Minibinder edits against a Streptomyces four-helix bundle copper-binding protein

The starting design is a helical minibinder of 73 residues that lies against the helices of its target, a four-helix bundle copper-binding protein from Streptomyces.

Target sequence: MTTVVEEMRRTHPVAPDPAVDDVLVRCVAACQSCEQACTACADACLGEDQADRLRTCIRLDQQCADVCHTTARLLIRHHDGHGGSLAGQAEQGAVRAQLEACALLCAACAQECERHAAHHAHCRVCAAACRSCEESCRALLATLEH

Starting binder sequence: DSEELVEFLIEGGMDEWQEIFTALMDVYFDYAEENGGKPTFDEVVEAVLEEFPDVDEEHFEIIAARFKEIYYN

Binder helix 1 rests on target Val23, Glu135 and Ala139. Helix 2 runs along the target from Ser136 to Glu114, with binder Asp26 and Asp30 both forming salt bridges to target Arg124. Helix 4 reaches target Glu114, Arg131, Glu134 and Glu135.

All structures and binding effects here come from computation, not measurement. Each mutant is built on and compared with the baseline, the best design so far. Edited residues always belong to the binder.

1. Val6 to Thr and Leu9 to Ile, in helix 1. Val6 grazes target Ala142, and Leu9 packs against target Glu135 and Ala139. Predicted affinity: an improvement over the baseline. Ile9 keeps only Ala139, Thr6 brushes both alanines, and binder Ile10 and Met14 gain target Ala139 and Ser132, respectively. The helix may settle better against these small side chains. Both edits are carried forward.

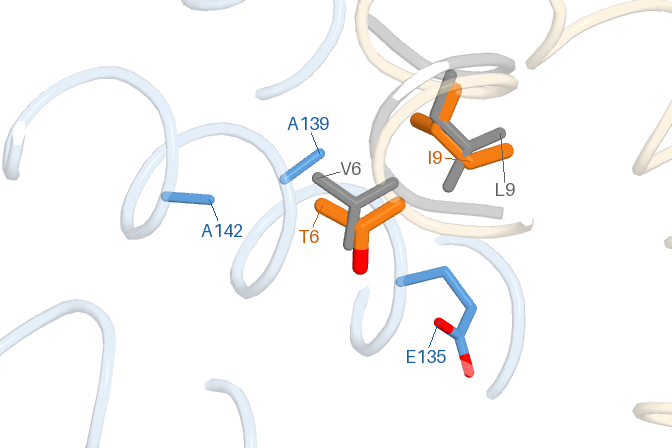
Val6 to Thr and Leu9 to Ile by target Glu135, Ala139 and Ala142, with old side chains gray, new ones orange and target residues blue. Dashes in these pictures mark polar contacts in a single prediction; the discussion ignores those that don't recur across predictions.

2. Asp26 to Tyr and Tyr71 to Phe. Asp26 pairs with target Arg124, while Tyr71 packs on and hydrogen-bonds to target Glu114. With these edits, predicted binding weakens sharply. The binder changes pose, leaving Tyr26 without a steady partner and Phe71 on target Gly93. Losing two polar links together probably unseats it.

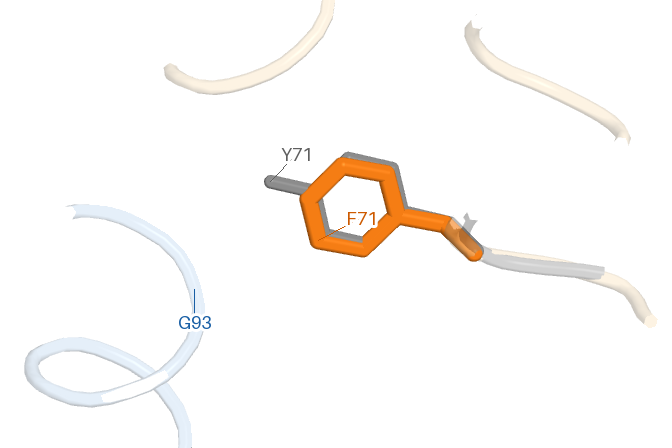
Tyr71 to Phe by target Gly93, with the baseline laid onto the mutant's pose.

3. Arg66 to Trp and Ile70 to Leu, in helix 4. Arg66 forms salt bridges with target Glu134 and Glu135 near the like-charged Arg131, on which Ile70 packs. The pair seems to matter little for computed binding. The pose differs, however: Trp66 lies among target Leu74, Arg77, Ala90, Glu91 and Ala94, and Leu70 meets target Arg73 and Leu74. The tie therefore says little about the original site, and the baseline stays.

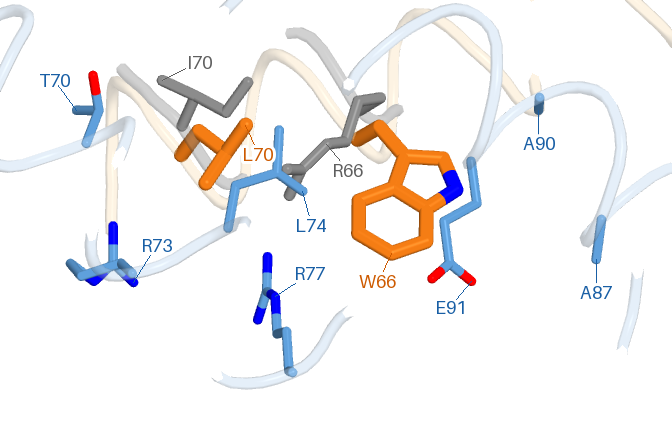
Arg66 to Trp and Ile70 to Leu by target Arg73, Leu74 and Arg77, with the baseline laid onto the mutant's pose.

4. Asp30 to Gln and Ala32 to Phe, in helix 2. Asp30 pairs with target Arg124, and Ala32 skims target Ala118. This form is predicted to grip the target far less tightly, and it cannot be placed reliably. The lost charge, the added bulk or both may be responsible.

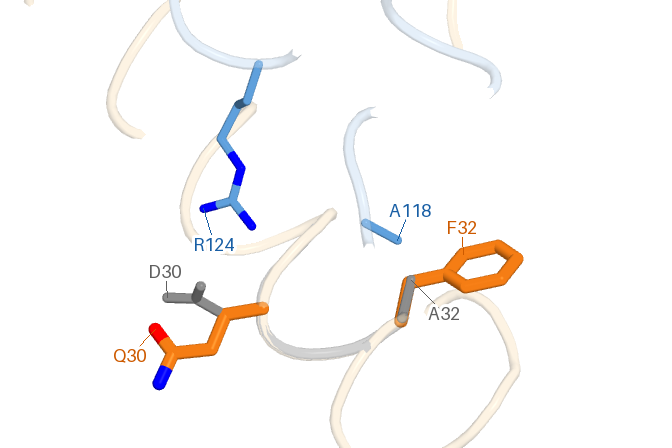
Asp30 to Gln and Ala32 to Phe in the baseline pose, by target Ala118 and Arg124.

5. Ile10 to Met and Glu11 to Lys. Ile10 sits on target Ala139, and Glu11 just reaches target Arg26. The mutations compromise predicted affinity. Met10 keeps Ala139 and adds target Thr143, but Lys11 has no lasting contact. Giving up a negative charge near Arg26 may outweigh the extra packing.

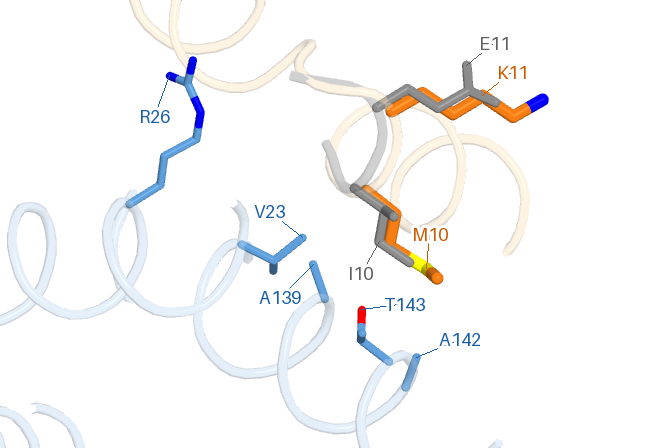
Ile10 to Met and Glu11 to Lys by target Arg26, Ala139 and Thr143.

6. Phe29 to Ile and Arg66 to Glu. Phe29 covers target Glu114, Ala117, Ala118 and Arg124, while Arg66 pairs with target Glu134 and Glu135. When introduced together, the edits severely impair modelled binding. No dependable pose emerges. Ile probably covers less than the ring does, and Glu66 would face two like charges.

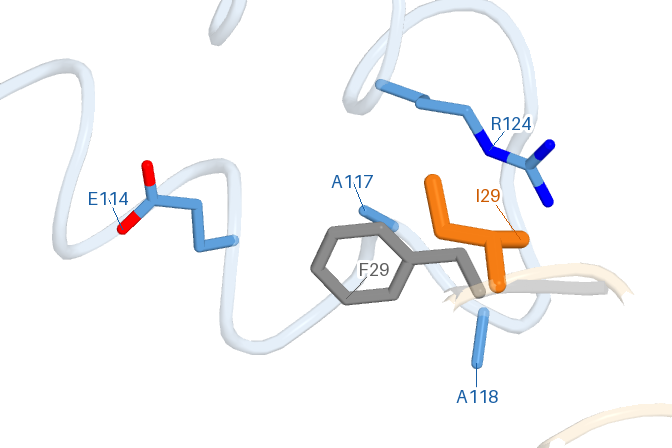
Phe29 to Ile in the baseline pose, by target Glu114, Ala117, Ala118 and Arg124.

7. Asp26 to Trp and Arg66 to Tyr. The old residues form salt bridges, Asp26 with target Arg124 and Arg66 with target Glu134 and Glu135. Predicted affinity: a steep decline from the baseline. The binder's position becomes uncertain, plausibly because bulky, neutral rings replace charge pairs on two helices at once.

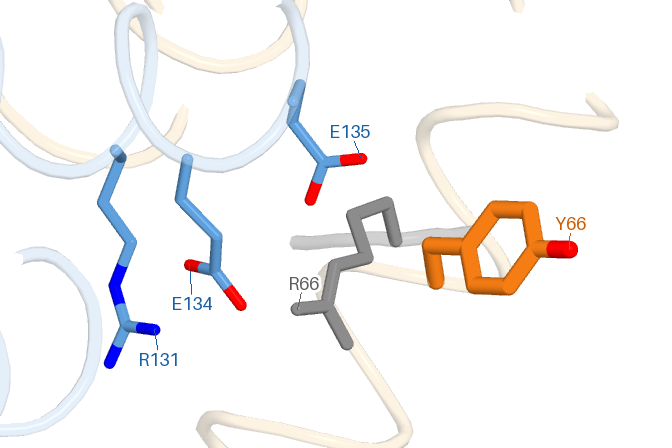
Arg66 to Tyr in the baseline pose, by target Arg131, Glu134 and Glu135.

8. Glu33 to Arg and Tyr71 to Phe. Glu33 lightly touches target Ala118 and His119, and Tyr71 hydrogen-bonds to target Glu114. With these edits, computed binding weakens greatly. The binder shifts, putting Arg33 on target Leu86 and Phe71 on target Gly93. Both Phe71 mutants move this way, which points to the missing hydroxyl without isolating it.

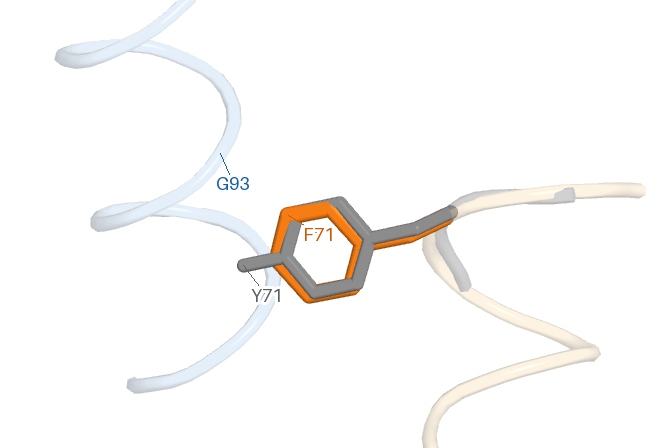
Tyr71 to Phe by target Gly93, with the baseline laid onto the mutant's pose.

9. Glu33 to Gln and Arg66 to Lys. Glu33 borders target Ala118 and His119, and Arg66 bridges to target Glu134 and Glu135 near Arg131. The edits seem to make little difference to predicted binding. Gln33 packs on Ala118, and Lys66 keeps the Glu135 salt bridge, so either positive side chain appears to serve. The baseline stays.

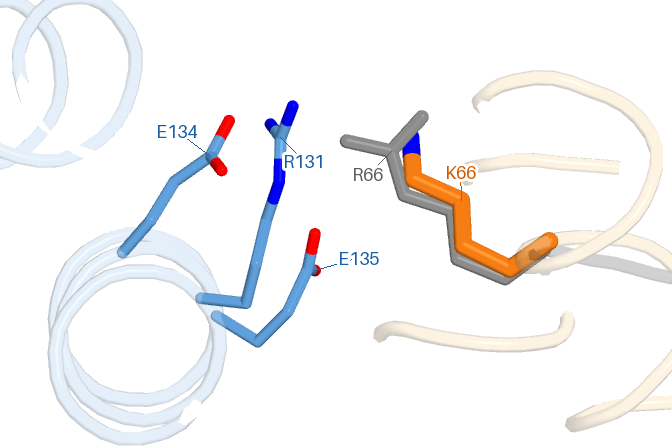
Arg66 to Lys by target Arg131, Glu134 and Glu135.

10. Ile9 to Leu and Glu11 to Asn. Ile9 rests on target Ala139, and Glu11 grazes target Arg26. This form is expected to grip the target less tightly. Leu9 regains target Glu135, but binder Leu5, Ile10 and Met14 each lose a contact, and Asn11 has no steady partner. Ile may seat helix 1 better, though the lost Glu11 charge could also count.

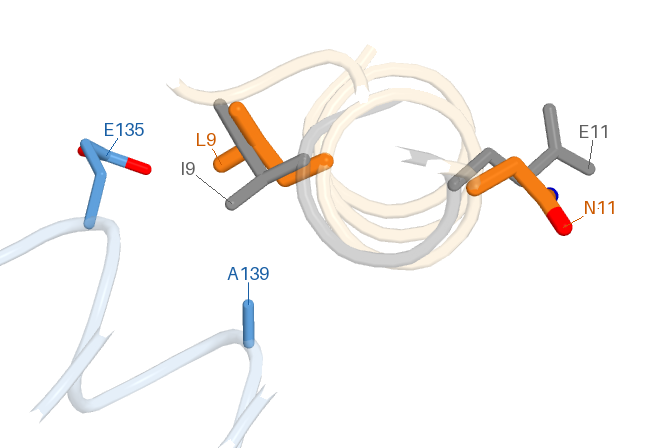
Ile9 to Leu and Glu11 to Asn by target Glu135 and Ala139.

11. Phe29 to Thr and Glu33 to Met. Phe29 spans target Glu114, Ala117, Ala118 and Arg124, with Glu33 beside Ala118 and His119. The mutations heavily compromise predicted affinity. In a changed pose, Thr29 makes no stable contact and Met33 meets target Leu86. As with Ile29, a smaller side chain seems unable to stand in for the ring.

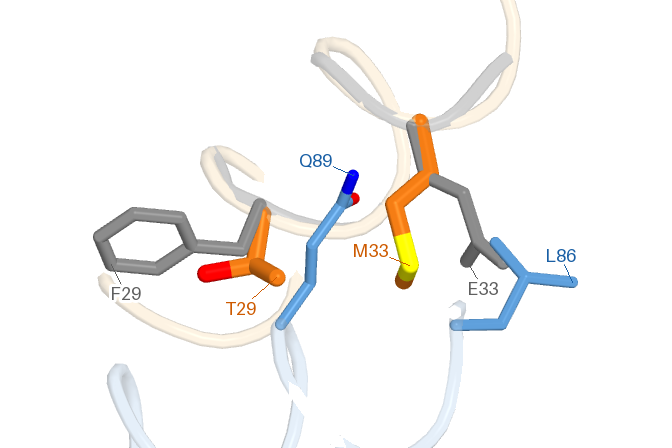
Phe29 to Thr and Glu33 to Met by target Leu86 and Gln89, with the baseline laid onto the mutant's pose.

12. Met14 to Phe and Phe21 to Lys, in helix 2. Met14 packs on target Ser132, Glu135 and Ser136, and Phe21 on target Arg131. When introduced together, the edits improve predicted binding. Phe14 lies against target Arg26, while Lys21 hydrogen-bonds to target Ser132 and the Ala128 backbone. Binder Gln18 also bonds to Ser132, and Thr6 and Ile9 add packing. Hydrogen-bond donors appear to suit these target oxygens, although the gain cannot be divided between the edits. Both are carried forward.

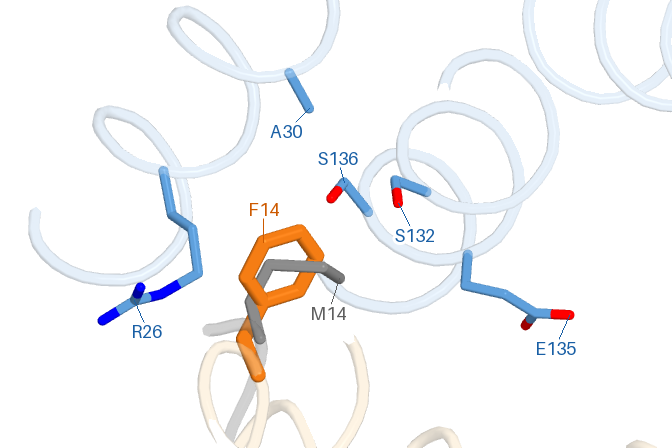
Met14 to Phe by target Arg26, Ala30, Ser132, Glu135 and Ser136.

13. Ile9 to Val and Asp26 to Ile. Ile9 now packs on target Glu135 and Ala139, and Asp26 pairs with target Arg124. Predicted affinity: a large decline from the baseline. No convincing pose is found. Val may fall short of the target surface, and Ile offers the arginine no polar partner.

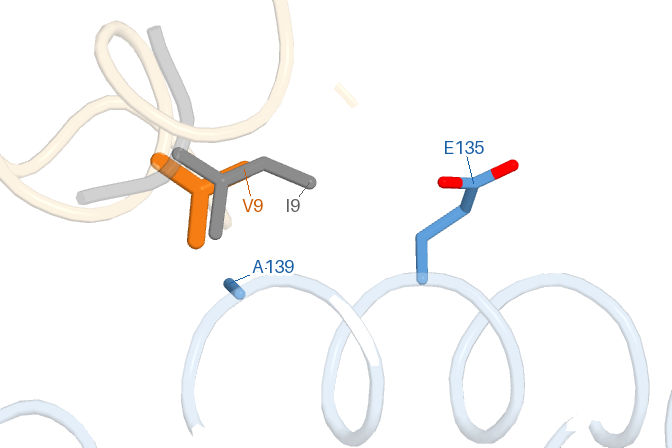
Ile9 to Val in the baseline pose, by target Glu135 and Ala139.

14. Ile10 to Glu and Phe14 to Asn. Ile10 lies on target Ala139, and Phe14 on target Arg26. With these edits, modelled binding weakens drastically. The complex has no reliable arrangement, probably because two neighbouring hydrophobic contacts give way to side chains that are costly to bury.

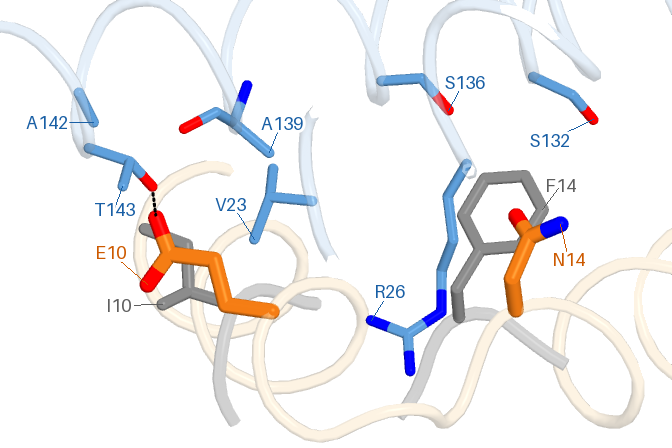
Ile10 to Glu and Phe14 to Asn by target Val23, Arg26, Ser136 and Ala139.

15. Asp15 to Glu and Lys21 to Met. Asp15 forms a salt bridge with target Arg26, and Lys21 hydrogen-bonds to target Ala128 and Ser132. The pair seems to hurt predicted binding badly, and placement becomes uncertain. Met cannot make the lysine's bonds. However, earlier designs dock with Phe there, so the longer Glu15 may share responsibility.

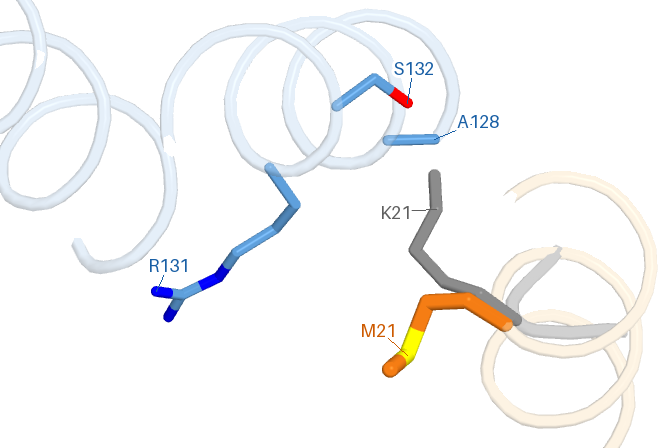
Lys21 to Met in the baseline pose, by target Ala128, Arg131 and Ser132.

16. Ser2 to Thr and Asp26 to Val. Ser2 brushes target Arg138, and Asp26 pairs with target Arg124. This form is predicted to grip the target much less tightly. Thr2 loses touch, and although Val26 packs on Arg124, binder Asp30 loses its salt bridge too. The arginine is left without either acid, a likely cause.

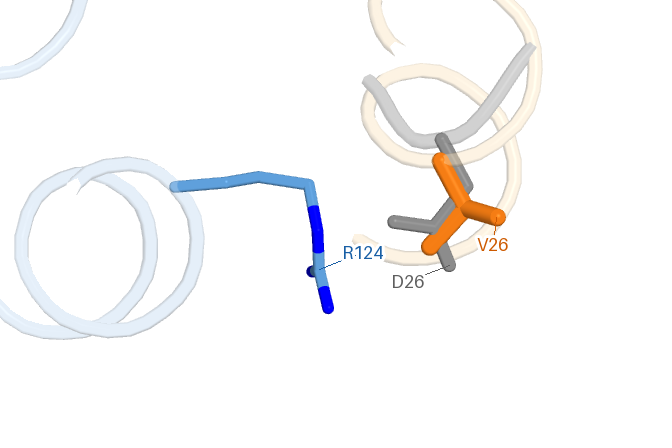
Asp26 to Val by target Arg124.

17. Asp30 to Gln and Tyr71 to Asn. Asp30 pairs with target Arg124, and Tyr71 packs on and bonds to target Glu114. The mutations strongly compromise computed affinity. The pose changes, and neither new residue holds a contact. Gln lacks the charge, and Asn probably lacks the reach.

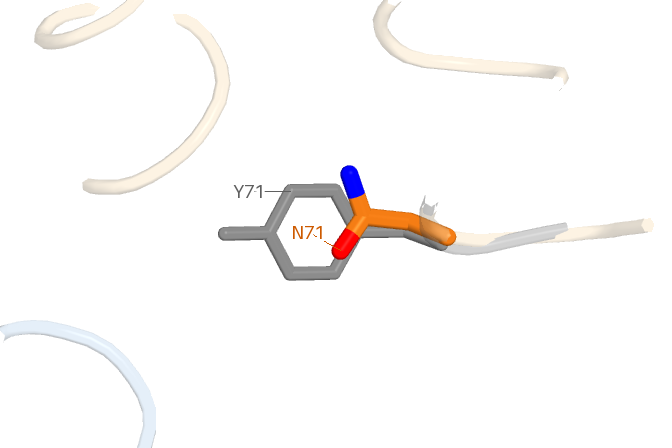
Tyr71 to Asn, with the baseline laid onto the mutant's pose and no target residue near enough to draw.

18. Trp17 to Phe and Asp26 to Asn. Trp17 packs on target Ser132 and Glu135, and Asp26 pairs with target Arg124. When introduced together, the edits improve predicted binding. Phe17 keeps Glu135, while binder Phe14 gains target Ala30, Ser132 and Ser136, perhaps because the smaller ring leaves it room. Asn26 only grazes Arg124, but binder Asp30 keeps its salt bridge, so the charge at 26 appears dispensable. Both edits are carried forward.

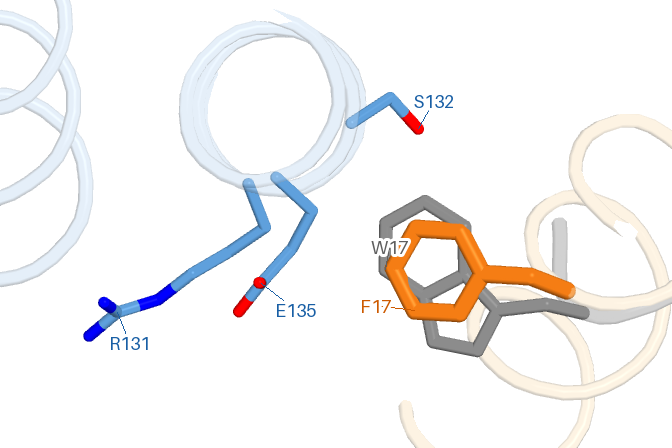
Trp17 to Phe by target Arg131, Ser132 and Glu135.

19. Lys21 to Tyr and Tyr71 to Trp. Lys21 bonds to the target's Ala128 backbone and Ser132, on which it also packs, and Tyr71 bonds to target Glu114. Predicted affinity: a major decline from the baseline. The binder relocates, with Tyr21 on target Ala97 and Trp71 on target Gly93. The larger rings probably cannot reproduce the old hydrogen-bond geometry.

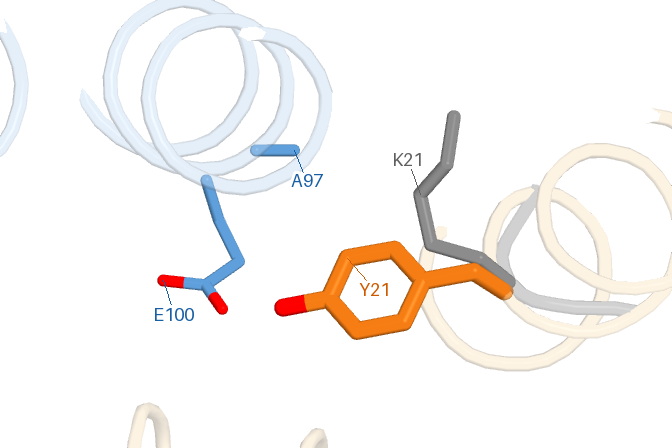
Lys21 to Tyr by target Ala97 and Glu100, with the baseline laid onto the mutant's pose.

The best design is mutant 18, which carries Val6 to Thr, Leu9 to Ile, Met14 to Phe, Trp17 to Phe, Phe21 to Lys and Asp26 to Asn. It is predicted to bind far better than the start, with a confidently modelled interface.

Final binder sequence: DSEELTEFIIEGGFDEFQEIKTALMNVYFDYAEENGGKPTFDEVVEAVLEEFPDVDEEHFEIIAARFKEIYYN

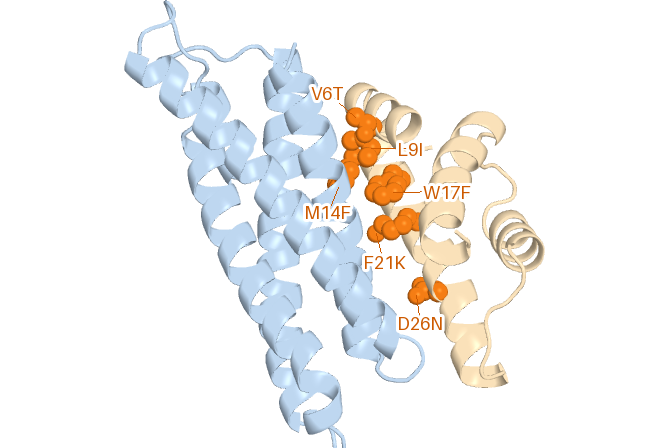
The final complex, with the target pale blue, the binder pale orange and side chains that differ from the start as orange spheres.

Every edit comes paired with another, so single-position preferences are inferences. Around target Glu135 and Ala139, the predictions favor compact hydrophobic packing from binder Ile9, Ile10 and Phe17. They favor an aromatic ring at binder 14 against target Arg26, Ala30, Ser132 and Ser136, with binder Gln18 and Lys21 hydrogen-bonding to Ser132. Further along, binder Phe29 covers target Ala117 and Ala118, Asp30 supplies the acid for target Arg124, and Tyr71 offers its ring and hydroxyl to target Glu114. Binder 26 suits a small polar residue, Asp or Asn, and binder 66 suits Arg or Lys opposite target Glu135.

The predictions disfavor hydrophobic or aromatic residues at binder 26, smaller side chains at 29, reversed charge at 66, and polar residues at 10 and 14 together. Every mutant that replaces Glu11, Lys21, Asp30 or Tyr71 is also predicted to bind more weakly.